The target is the bacterial divalent-cation tolerance protein CutA.

Target sequence: MLVITTASSKDEAEFLAGQIVQARLAACVNVVPGIESFYWWKGAMQVDREALLLVKTSAAKVDELTSLIREKHSYECPEVVALQPDAIAPHFKAWWKDNLPAESIAT

Starting binder sequence: SAARRARHARVAPLLRRYLRRLGEPGVSAARHRSLLEAVQFFKDRGYISREFQAEFAGELRAFLAANRGKMTPEKIRYLRESIAYLESD

Every structure and outcome here is a computed prediction, and none comes from a binding experiment.

The first round makes the replacement Ala30→Asn in the binder's second helix, and it scores level with the starting design, which remains the running best. Both side chains rest against the target's Glu71, and the added amide finds no hydrogen-bond partner on the target.

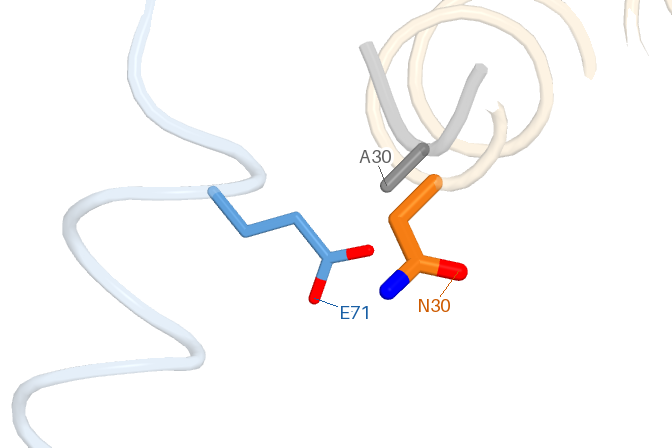
Ala30→Asn beside the target's Glu71, with the old side chain in gray, the new one in orange and target residues in blue. Here and below, any dashes link polar atoms that lie close in one sampled model; the description keeps to bonds found in a majority of the models.

Glu24→Asp, in the loop after the first helix, leaves the score essentially unchanged. Either acid puts a negative charge near the target's Glu76, so shortening the side chain presumably does little to relieve the repulsion.

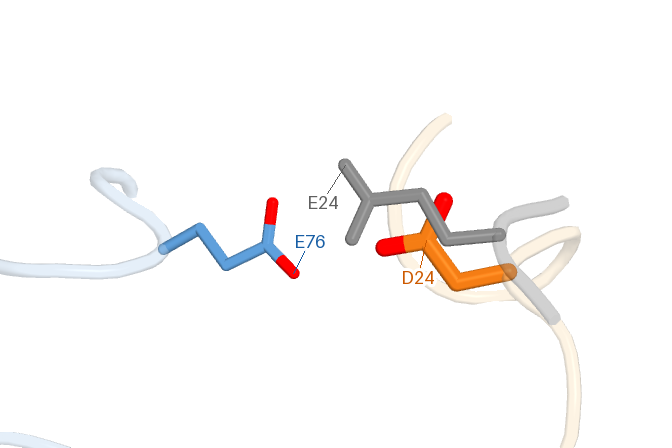
Glu24→Asp near the target's Glu76.

With Leu14→Trp in the first helix, the design scores far below the running best. Leucine lies against the target's Glu12, whereas the tryptophan variant cannot be placed reliably on the target. The bulky indole may simply not fit.

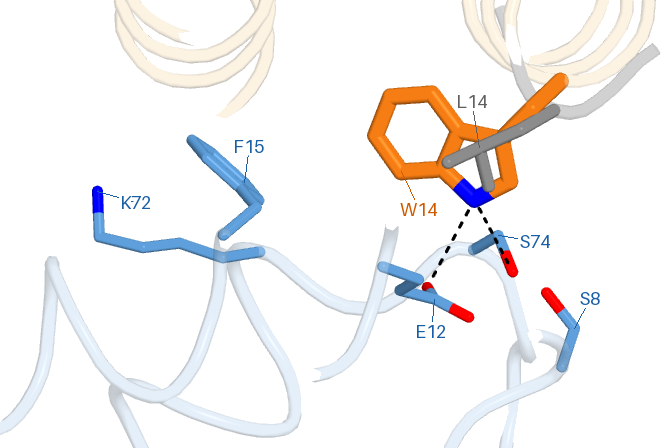
Leu14→Trp among the target's Ser8, Glu12, Phe15, Lys72 and Ser74.

The next round pairs Pro13→Ala with Glu37→Leu, scores above the running best and takes its place. Position 13 makes no lasting target contact with either residue, though removing proline may steady the first helix. In the second helix, Glu37 touches the target's Phe15 and forms a salt bridge with its Lys72. Leucine gives up the bridge but offers the aromatic ring a nonpolar neighbor. Either replacement, or both, could explain the gain.

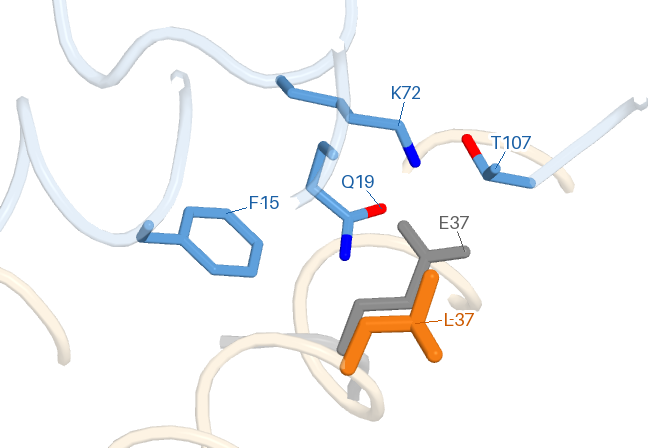
Glu37→Leu with the target's Phe15, Gln19, Lys72 and Thr107.

Arg17→Asp, in the first helix, scores below the running best. Arginine lies along the target's Ser74, which the short aspartate only grazes. Lost reach is a plausible cause, as is adding negative charge to face a surface already rich in acids.

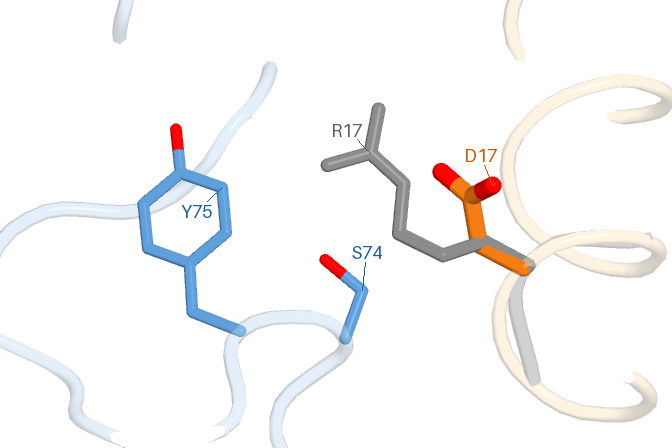
Arg17→Asp beside the target's Ser74 and Tyr75.

Leu37→Thr comes in below the running best. Leucine sits firmly against the target's Phe15, while threonine only brushes Phe15, Gln19 and Lys72. Glutamate also reached the ring, which suggests that this position needs enough length to cover it.

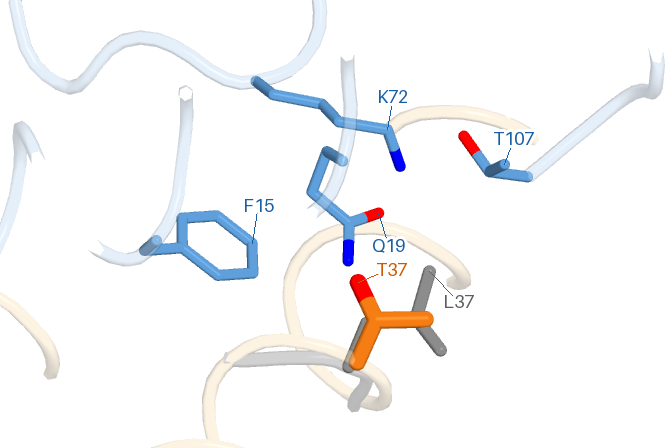
Leu37→Thr with the target's Phe15, Gln19, Lys72 and Thr107.

When the second helix receives Arg31→Ala, the score falls below the running best. Arginine hydrogen-bonds to the backbone of the target's Glu71 and His73, and alanine keeps no stable contact. Carbonyl groups at the end of a helix are natural partners for a guanidinium group, so this arginine probably anchors the binder where the target's helix turns into a loop.

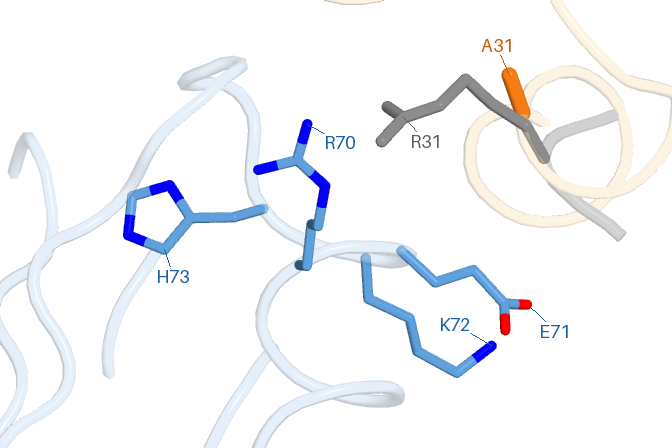
Arg31→Ala beside the target's Arg70, Glu71, Lys72 and His73.

Ser34→Thr, a turn further along, scores above the running best and is carried forward. Serine touches and hydrogen-bonds to the target's Lys72. Threonine stays against Lys72, bonds instead to the backbone of Glu71 and also reaches Phe15. Its extra methyl group likely fills space while the hydroxyl remains available for bonding.

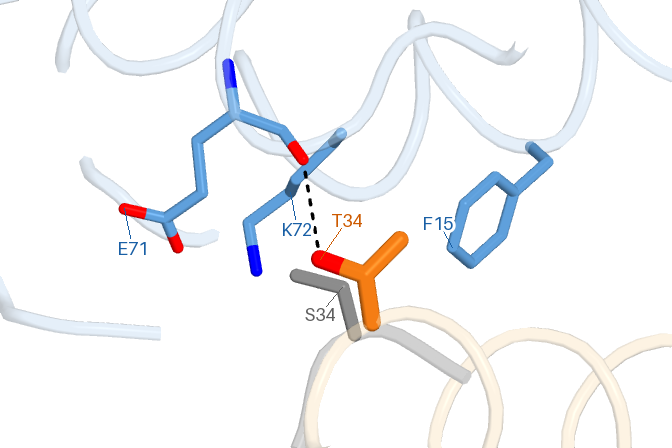
Ser34→Thr with the target's Phe15, Glu71 and Lys72.

Arg21→Ala, in the first helix, scores about even with the running best, which stays in place. Arginine hydrogen-bonds to the backbone of the target's Ser74 and Tyr75 and leans on Glu76, and alanine loses all of this. The contacts do not explain why the loss costs so little. A modelled hydrogen bond is evidently not always an important one.

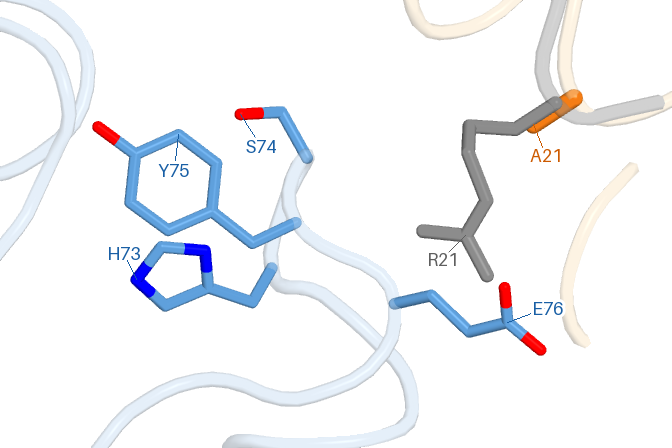
Arg21→Ala near the target's His73, Ser74, Tyr75 and Glu76.

Together, Phe41→Lys and Phe42→Trp in the second helix score far below the running best. Phe41 covers the target's Glu14 and Phe15, and Phe42 covers its Asp11 and Phe15. The variant yields no dependable binding arrangement. Lysine brings charge into a nonpolar patch and tryptophan may crowd it, but their effects cannot be separated.

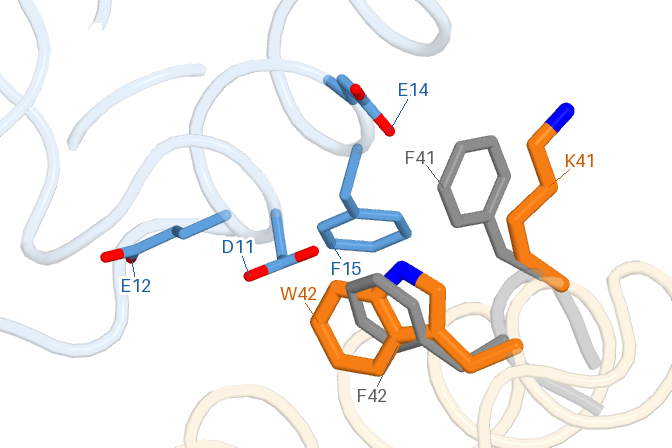
Phe41→Lys and Phe42→Trp, laid onto the earlier design's pose, with the target's Asp11, Glu12, Glu14 and Phe15.

The replacement Arg7→Asn, early in the first helix, scores below the running best. Arginine forms a salt bridge with the target's Asp11 while sitting near the like charge of its Lys10, and asparagine hardly reaches either. The bridge is an uncertain explanation, since it also disappears with Arg21→Ala at no evident cost. Asparagine's poor helix-forming tendency may matter instead.

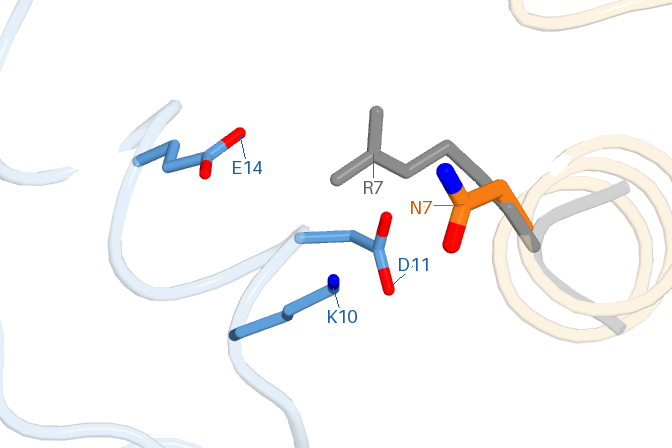
Arg7→Asn near the target's Lys10, Asp11 and Glu14.

Leu14→Ser scores on a par with the running best and is not kept. Leucine's packing against the target's Glu12 gives way to hydrogen bonds with Ser8 and Glu12, and the binder's Arg17 gains a salt bridge to Glu12. Taken with the tryptophan result, this suggests a site limited by size more than by polarity.

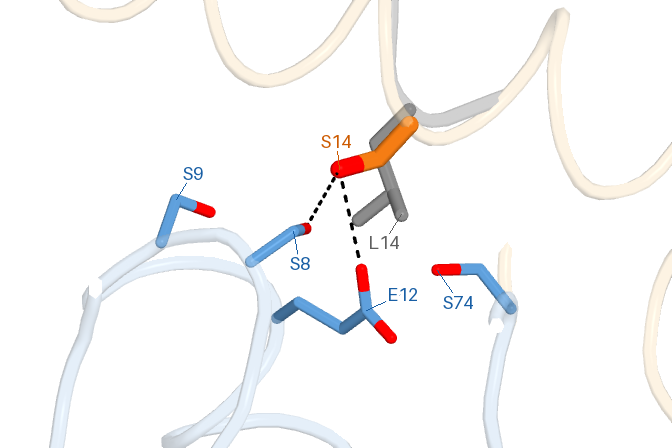
Leu14→Ser with the target's Ser8, Ser9, Glu12 and Ser74.

A round combining Arg10→Tyr and Tyr18→Leu, both in the first helix, lands far below the running best. Position 10 trades a salt bridge with the target's Asp11 for contact with Ser9. Tyr18 nestles against the target's Phe15, His73 and Ser74 and hydrogen-bonds to the backbone of Lys72, whereas leucine retains only Ser74. Either loss could be responsible.

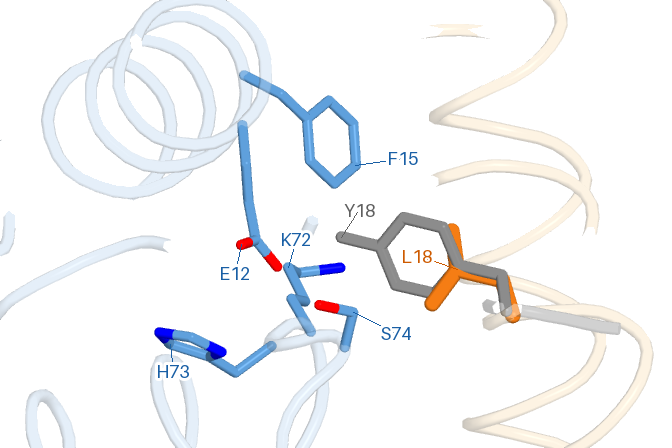
Tyr18→Leu among the target's Glu12, Phe15, Lys72, His73 and Ser74.

Arg7→Met matches the running best without displacing it. Methionine gives up the salt bridge and only skims the target's Asp11, but it also removes the charge near Lys10. Asparagine loses the same charge and fares worse, so a long, helix-friendly side chain seems to matter more here than the bridge.

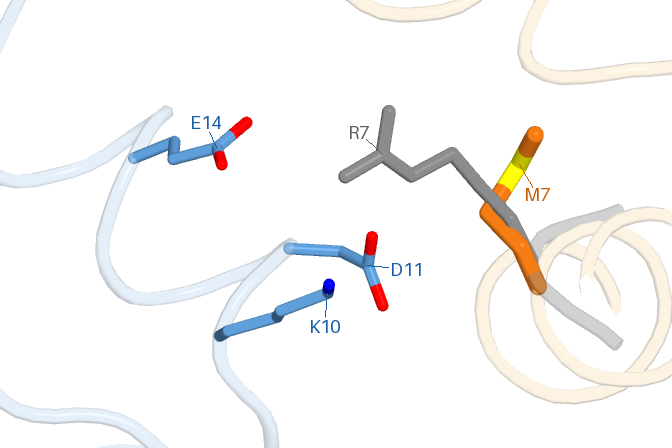
Arg7→Met near the target's Lys10, Asp11 and Glu14.

With Arg31→His and Thr34→Asp, the score drops far below the running best. Histidine loses arginine's backbone bonds to the target's Glu71 and His73. Aspartate gains a salt bridge with the target's Lys72, but gives up threonine's backbone bond and Phe15 contact and brings negative charge close to Glu71. The earlier alanine result suggests that losing Arg31 contributes, though each replacement's share is unknown.

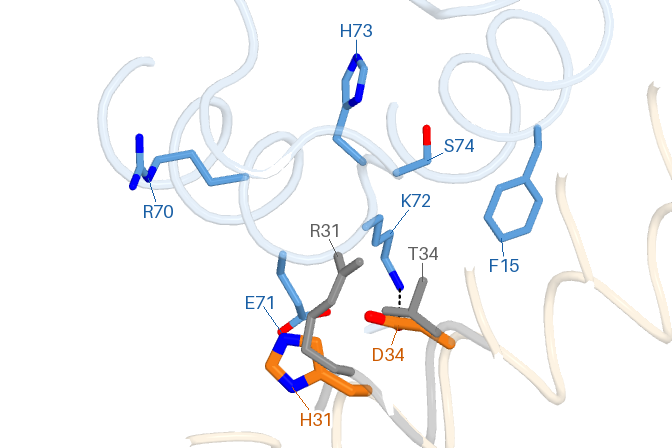
Thr34→Asp and Arg31→His with the target's Phe15 and its stretch from Arg70 to Ser74.

Ala30→Arg scores much the same as the running best and is set aside. Like alanine and asparagine, arginine rests against the target's Glu71, and it forms no salt bridge despite the opposite charge. The position appears largely indifferent to its side chain.

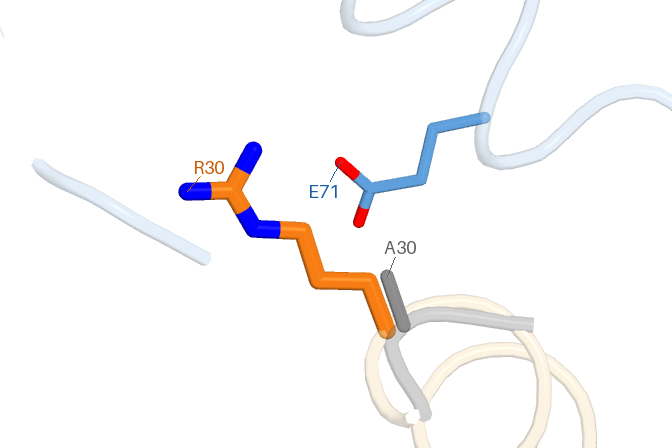
Ala30→Arg beside the target's Glu71.

Ala38→Val, in the second helix, scores above the running best and is kept. Both residues meet the target's Phe15, but valine's larger nonpolar surface probably fits the ring more snugly. The neighbors adjust too: the binder's Phe42 leaves Phe15, and its Tyr18 gains hydrogen bonds to the target's Glu12 and the backbone of Ser74.

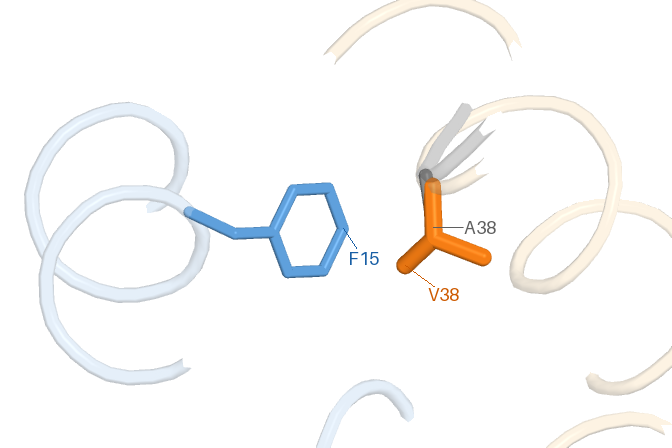
Ala38→Val beside the target's Phe15.

The best design overall carries Pro13→Ala, Ser34→Thr, Glu37→Leu and Ala38→Val. It scores far above the start, and its interface is predicted with confidence.

Final binder sequence: SAARRARHARVAALLRRYLRRLGEPGVSAARHRTLLLVVQFFKDRGYISREFQAEFAGELRAFLAANRGKMTPEKIRYLRESIAYLESD

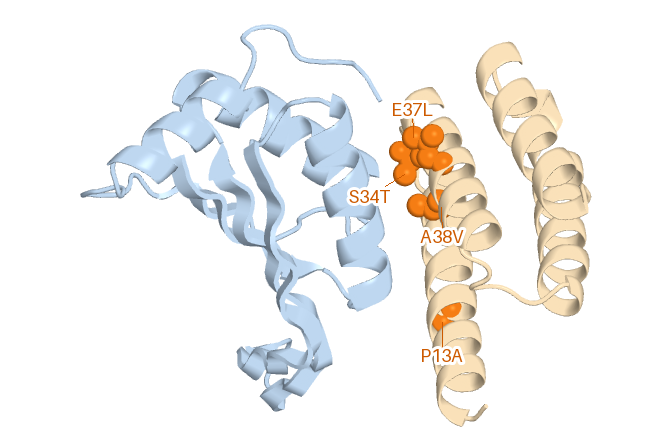
The whole final complex, with the target in pale blue, the binder in pale orange and side chains that differ from the start as orange spheres.

The predictions favor, above all, close nonpolar packing around the target's Phe15, supplied by the binder's Leu37, Val38 and Phe41, with Phe42 alongside on the target's Asp11. They also favor hydrogen bonds to the target's backbone from Glu71 to Ser74. For these the binder uses a long donor at Arg31, a small hydroxyl-bearing side chain at Thr34, and a ring with a hydroxyl at Tyr18, while Arg17 reaches across to Ser74. The binder's Arg10 and Arg45 pair with the target's Asp11 and Glu14. Support for Arg10, Tyr18, Phe41 and Phe42 comes only from paired replacements, and Arg45 is untested.

Binder positions 21 and 30 appear tolerant, position 24 takes either acid, position 7 accepts arginine or methionine, and position 14 accepts leucine or serine. The predictions argue against tryptophan at 14, asparagine at 7, aspartate at 17, shortening the side chain at 31 or 37, and disturbing the aromatic pair at 41 and 42. On this surface, the modelled gains go with a closer fit and retained backbone hydrogen bonds more than with added charge.